Engineer: The target is an HTH arsR-type domain-containing protein from Actinomycetes.

Target sequence: MTLTRAERIELLQAVADPVRWAVLEELADTTKCVCDIRKRVPVPANLLSYHLKVLRDTGLVTATRRGRWIDYALADDARRLMHAALPGGPAEGPA

Starting nanobody, numbered sequentially along the chain: EVQLQASGGGLVQAGGSLRLSCAASRSLSDLAIVGWYRQAPGKQRELVASIYSTGQTYYPDSVKGRFAISRDNAENTVYLQMNSLKPEDTAVYYCNTITNRGRVFWGQGTQVTVSS

Folding the sequences together gives this model.
């Protein structure tokens, strides 16, 4: 339940990139595949996939296969995770 | 807020060249990446070049070797040099940016028409 200091830092690092920030805004209210995200985010597909992996690995986005396509969305608790990552958030386990 | 002004489009014969300009209302150092897209009638918009604030560039295979993106910090302008133009390069060209704050802004389009 409570994020460790390391997990909080990883979350903050994941959102602190201008490209990843723009990707999170593209997914704020809608599910998109890589091709749809790239309509507004001017990066090559392999670089976008790298950024999406960073966001997925920290729990901020989810990926769902739809045939040969992968659809990305904000995770249901992405906002809770981002709030919990802020300095002064919930205490870590016993120190 | 960033305003982008795209210009330089026109009619050119196949094999010819054009240079598009994307002038920014603020310093290019505030822009993390600038991209050029194109959209032909009935087609989806596609990225044809991008340049990072570091100077790193990207091109899809369809234009690699023919298009070159560059930046001029003194003029706050990003250029797209298009050489060896083909009729299939005919499209409306748009520039956009992601700022250092993760905001996306678009310029208006400029028409490029390549006749055979």
């Amino acid at each position: 339940m409570t994020l460790t200091r390391a997990e909080r830092i990883e979350l903050l690092q994941a959102v602190a990139d201008p490209v990843r920030w723009a990707v999170l805004e593209e997914l704020a209210d809608t599910t998109k595949c890589v091709c749809d995200i790239r309509k507004r985010v001017p990066v090559p597909a392999n670089l976008l996939s790298y950024h999406l992996k960073v966001l997925r690995d920290t729990g901020l986005v989810t990926a769902t296969r739809r045939g040969r396509w992968i659809d990305y969305a904000l995770a249901d608790d992405a906002r809770r995770l981002m709030h919990a990552a802020l300095p002064g958030g919930p205490a870590e386990g016993p120190a | 807020e960033v305003q982008l002004q795209a210009s330089g489009g026109g009619l050119v014969q196949a094999g010819g060249s054009l240079r598009l300009s994307c002038a920014a209302s603020r310093s290019l150092s505030d822009l993390a990446i600038v991209g050029w897209y194109r959209q032909a009638p009935g087609k989806q918009r596609e990225l044809v070049a991008s340049i990072y604030s570091t100077g790193q560039t990207y091109y899809p295979d369809s234009v690699k070797g023919r298009f070159a993106i560059s930046r001029d910090n003194a003029e706050n302008t990003v250029y797209l040099q298009m050489n060896s133009l083909k009729p299939e390069d005919t499209a409306v060209y748009y520039c956009n940016t992601i700022t250092n704050r993760g905001r996306v802004f678009w310029g208006q389009g400029t028409q490029v028409t390549v006749s055979s």

Analyst: All structures and binding effects here are computed predictions, not measurements.

Engineer: What does G102->M do in the binder's CDR3?

Analyst: It ranks far worse than the starting design, which remains the current lead. G102 only grazes target P18, W21, A22 and E25, and with methionine the binder has no reliable pose. Glycine has no side chain, so it may let the loop approach this helical surface more closely than methionine allows.

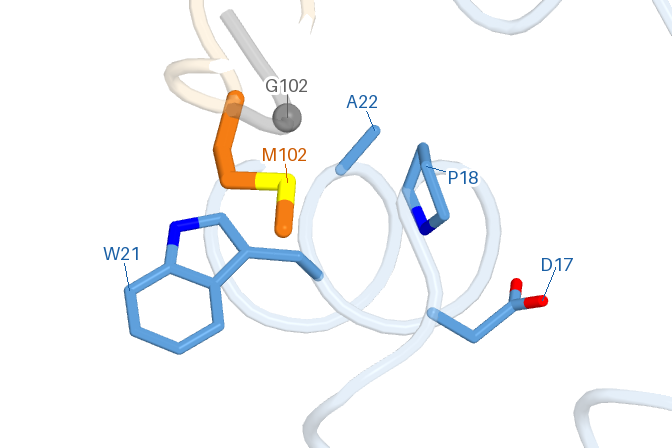
G102->M beside target D17, P18, W21 and A22, with the old residue in gray, the new one in orange and the target's residues in blue. Each close-up shows one of several predicted models, with close polar atoms joined by dashes; only those that persist from model to model count as bonds in the text.

Engineer: And a polar residue there, G102->N?

Analyst: Predicted affinity is again far lower. Asparagine could in principle hydrogen bond to target E25, but no dependable complex emerges. A shorter, more polar side chain appears to be no remedy.

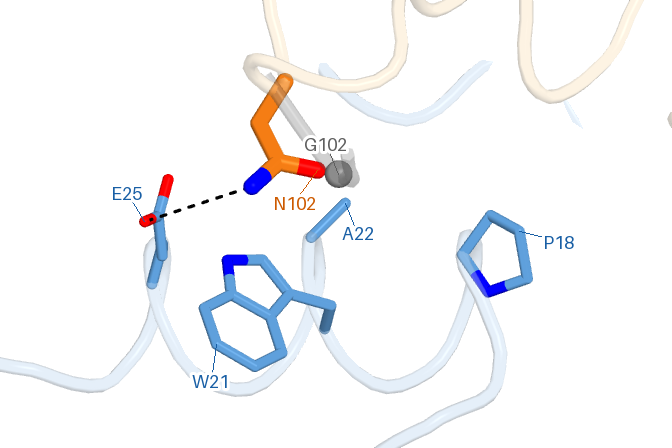
G102->N with target P18, W21, A22 and E25.

Engineer: Further along CDR3, how does V104->W fare?

Analyst: It ranks much worse. V104 rests against target R40, while the mutant cannot be placed with confidence. Tryptophan often stacks well on arginine, but its rigid double ring may be too bulky for this spot.

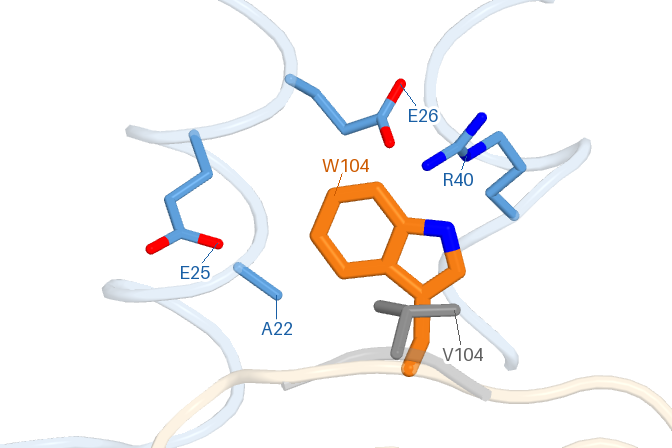
V104->W near target A22, E25, E26 and R40.

Engineer: What about G102->T?

Analyst: This mutant ranks far below the current lead. Glycine's light contact with the target helix gives way to an uncertain pose. Three different side chains now share that outcome, suggesting that the position needs glycine's small size or its backbone freedom.

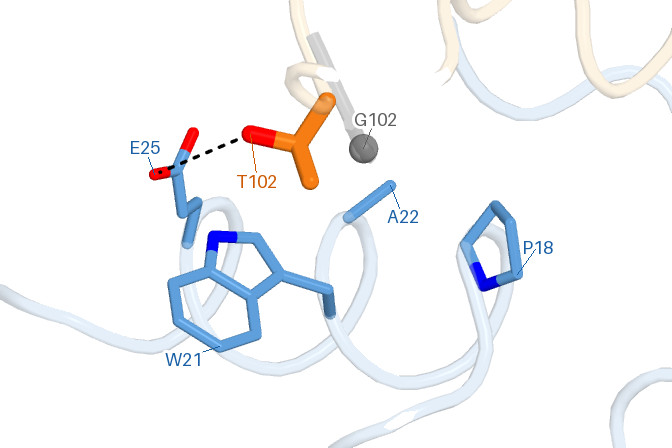
G102->T alongside target P18, W21, A22 and E25.

Engineer: In CDR2, what comes of Y52->F?

Analyst: It ranks better and becomes the current lead. Both rings lie against target V43 and L47, so the contacts alone don't explain the gain. Those partners are nonpolar, and removing the hydroxyl may spare the cost of partly burying a polar group beside them.

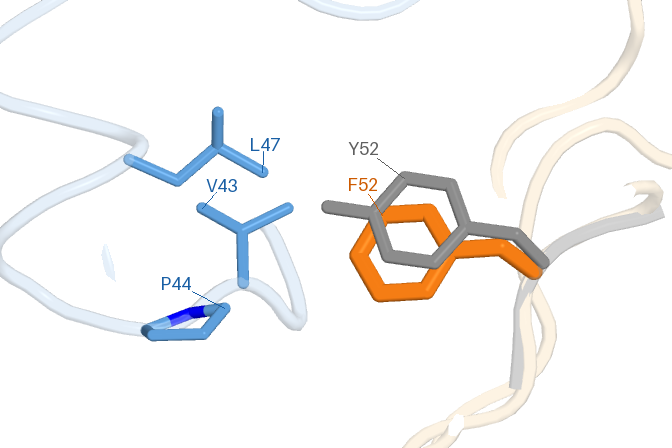
Y52->F with target V43, P44 and L47.

Engineer: From that design, what does F52->I give?

Analyst: Much lower predicted affinity, so F52 stays. Phenylalanine reaches target V43 and L47, whereas isoleucine keeps no consistent contact with the target. Being hydrophobic seems insufficient here without the ring's reach or flat face.

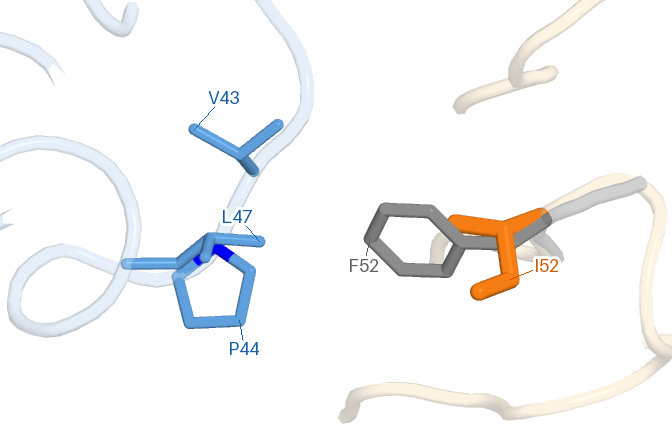
F52->I near target V43, P44 and L47.

Engineer: Also in CDR2, how does Y58->V compare?

Analyst: It ranks far worse. Y58 sits against target P44, and the valine mutant has no trustworthy pose. Aromatic rings pair well with proline, and a short, branched side chain probably cannot cover the same surface.

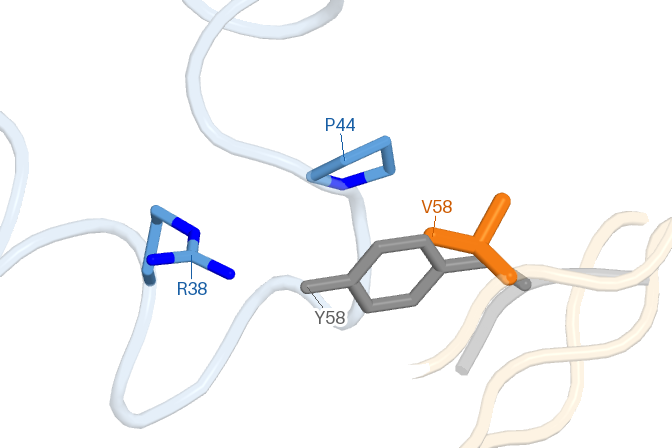
Y58->V with target R38 and P44.

Engineer: What happens with N96->F in CDR3?

Analyst: Predicted affinity drops steeply. N96 hydrogen bonds to the backbone of target R40 and touches P42. The mutant's placement is uncertain, but phenylalanine cannot make that bond, and its ring may also crowd the target loop.

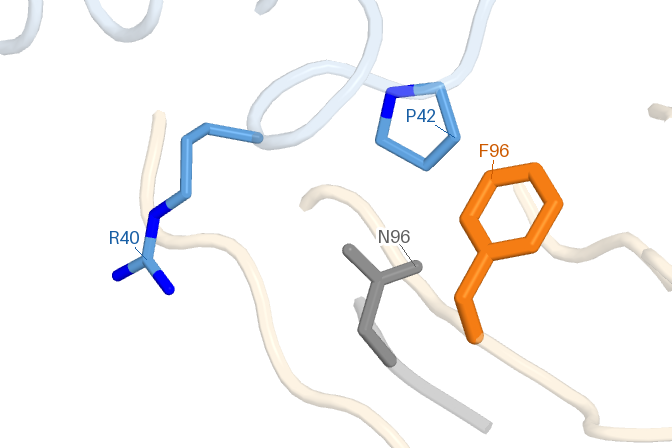
N96->F beside target R40 and P42.

Engineer: And N96->W?

Analyst: That also ranks far worse, with no convincing bound arrangement. Tryptophan does have an NH donor, but on a large ring that is unlikely to put it where asparagine's amide meets the target R40 backbone. Both substitutions point to a need for a compact polar group.

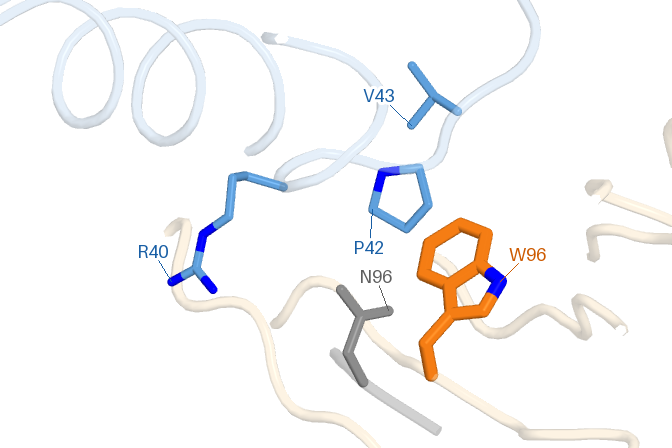
N96->W beside target R40, P42 and V43.

Engineer: Staying in CDR3, what is the effect of I98->G?

Analyst: The mutant's predicted affinity is far lower. I98 spans two parts of the target, P18 and A22 on the helix and V41 and P42 in the loop. With glycine, no pose is well supported, plausibly because the nonpolar bridge between those surfaces is gone.

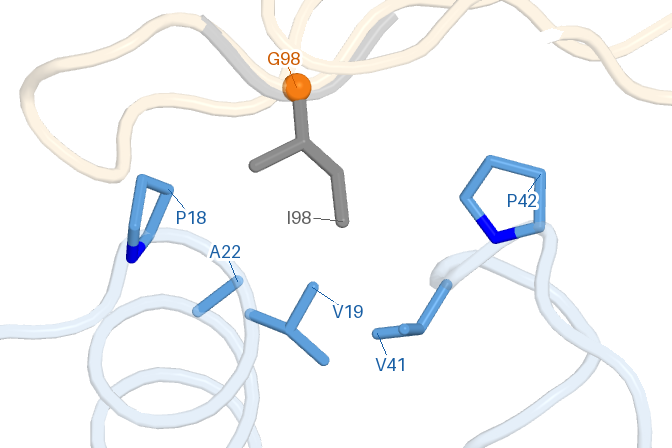
I98->G laid onto the earlier design's pose, with target P18, V19, A22, V41 and P42.

Engineer: Back in CDR2, what about Y58->F?

Analyst: It ranks about the same, and the current lead keeps tyrosine. Phenylalanine preserves the contact with target P44. Set beside the valine mutant, this suggests that the ring matters more than its hydroxyl.

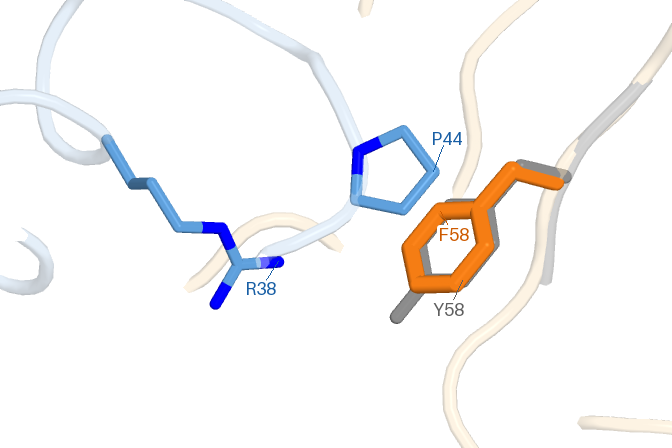
Y58->F with target R38 and P44.

Engineer: How does V104->L do in CDR3?

Analyst: Predicted affinity is higher, so L104 joins F52 in the current lead. Leucine leans on target R40 as valine does, and binder Y37, in the framework, now also packs against R40. A little more length may cover the arginine's hydrocarbon stem better, without tryptophan's rigid bulk.

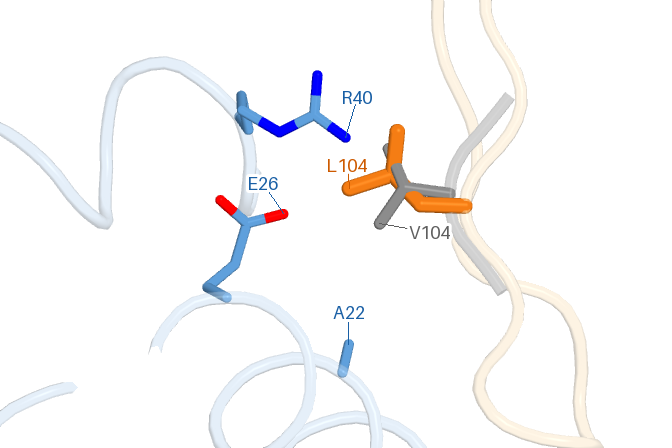
V104->L near target A22, E26 and R40.

Engineer: In the same loop, what does R101->L do?

Analyst: The ranking is essentially unchanged, and R101 stays. Either side chain only brushes target W21. The position seems too peripheral for an exchange of positive charge for hydrocarbon to matter much.

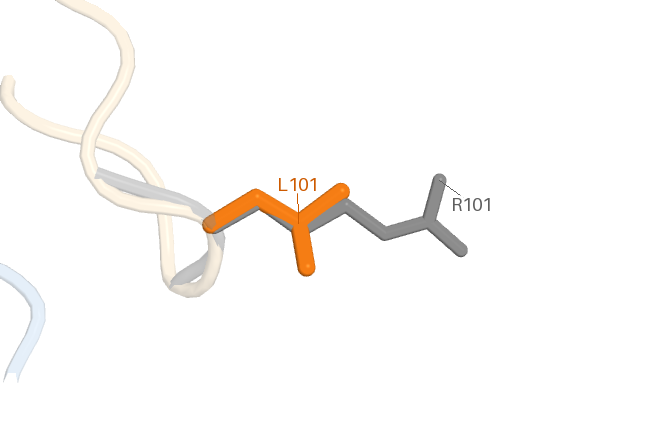
R101->L, with no target residue close enough to be drawn.

Engineer: Turning to CDR1, how does I33->V fare?

Analyst: It ranks better, and V33 is carried forward with F52 and L104. Both residues contact target P42, so no new partner accounts for the gain. Valine keeps the branched, nonpolar shape with one carbon fewer, which may let the proline settle in more comfortably.

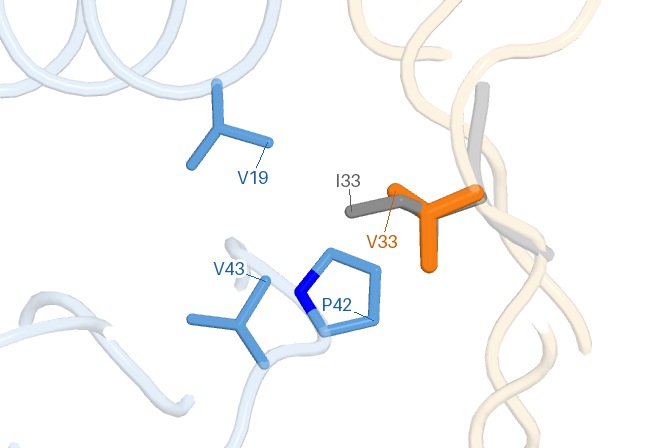
I33->V with target V19, P42 and V43.

Engineer: And G35->S, also in CDR1?

Analyst: It ranks far worse than the current lead. G35 makes only glancing contact with target P42, and with serine the complex cannot be modelled reliably. Even a small side chain may take up room that the proline needs.

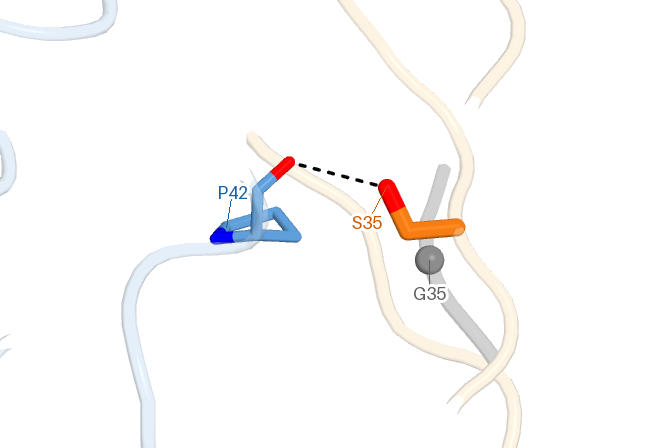
G35->S beside target P42.

Engineer: With V33 and L104 now in place, what does Y58->F give?

Analyst: Predicted affinity stays about level, so Y58 is retained. In this background, tyrosine hydrogen bonds to target R38 as well as resting on P44. Phenylalanine keeps only the proline contact, which implies that the bond adds little overall, perhaps because water can satisfy the arginine about as well.

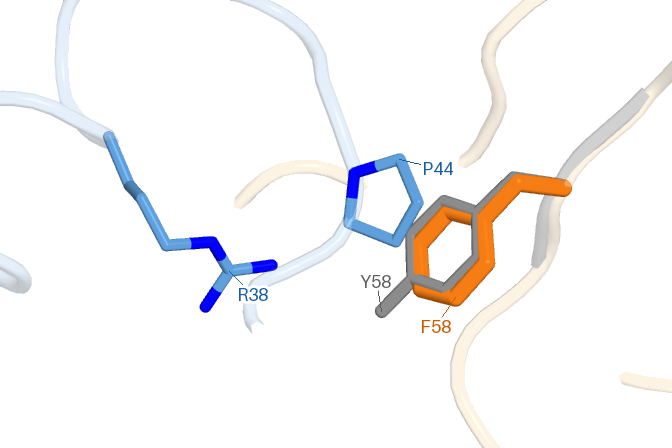
Y58->F alongside target R38 and P44.

Engineer: What comes of G35->L in CDR1?

Analyst: It ranks much worse, and glycine stays. The faint contact with target P42 is replaced by no clear binding mode. Since both polar serine and nonpolar leucine fare badly, the likely problem is space or backbone shape rather than polarity.

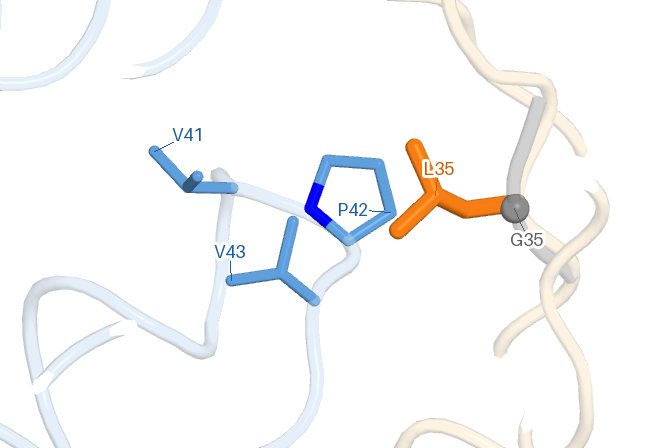
G35->L laid onto the earlier design's pose, with target V41, P42 and V43.

Engineer: Which design ranks best overall?

Analyst: The one carrying I33->V/Y52->F/V104->L. It ranks far better than the start, and its interface is predicted with confidence.

Final sequence: EVQLQASGGGLVQAGGSLRLSCAASRSLSDLAVVGWYRQAPGKQRELVASIFSTGQTYYPDSVKGRFAISRDNAENTVYLQMNSLKPEDTAVYYCNTITNRGRLFWGQGTQVTVSS

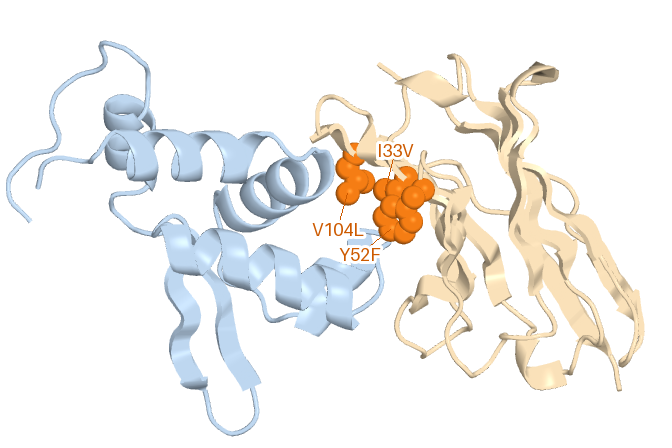
The whole final complex, with the target in pale blue, the binder in pale orange and the side chains that differ from the start as orange spheres.

Engineer: So what does this target want from a binder?

Analyst: The predictions favor a close, largely nonpolar fit around the target loop from V41 to P44. Binder V33 meets target P42, and the binder's framework L47 covers P42 and V43. Binder I98 links that loop to target P18 and A22, with binder A32 also on P18. Aromatic rings are preferred in CDR2: phenylalanine at 52, against target V43, P44 and L47, and either tyrosine or phenylalanine at 58, against P44. Target R40 is flanked by binder Y37, W106 and L104, where leucine ranks above both valine and tryptophan.

The modelled hydrogen bonds go mostly to the target's backbone: from binder Y37 to R38 and V41, from R45 to K39, from S50 to P42 and from N96 to R40. Binder Q44 also bonds to target K39. Of these binder residues only N96 is varied, and its small amide is strongly preferred to a large ring. The roles of the others, like those of binder A32, L47 and W106, rest on contacts alone.

The predictions argue against adding side chains at binder G35 or G102, placing bulky aromatics at 96 or tryptophan at 104, trading the rings at 52 and 58 for branched side chains, and stripping I98 to glycine. Light contact does not make a position free to change, since a glycine may be what allows the close approach. What they favor is small adjustment of existing contacts, by a single carbon or hydroxyl.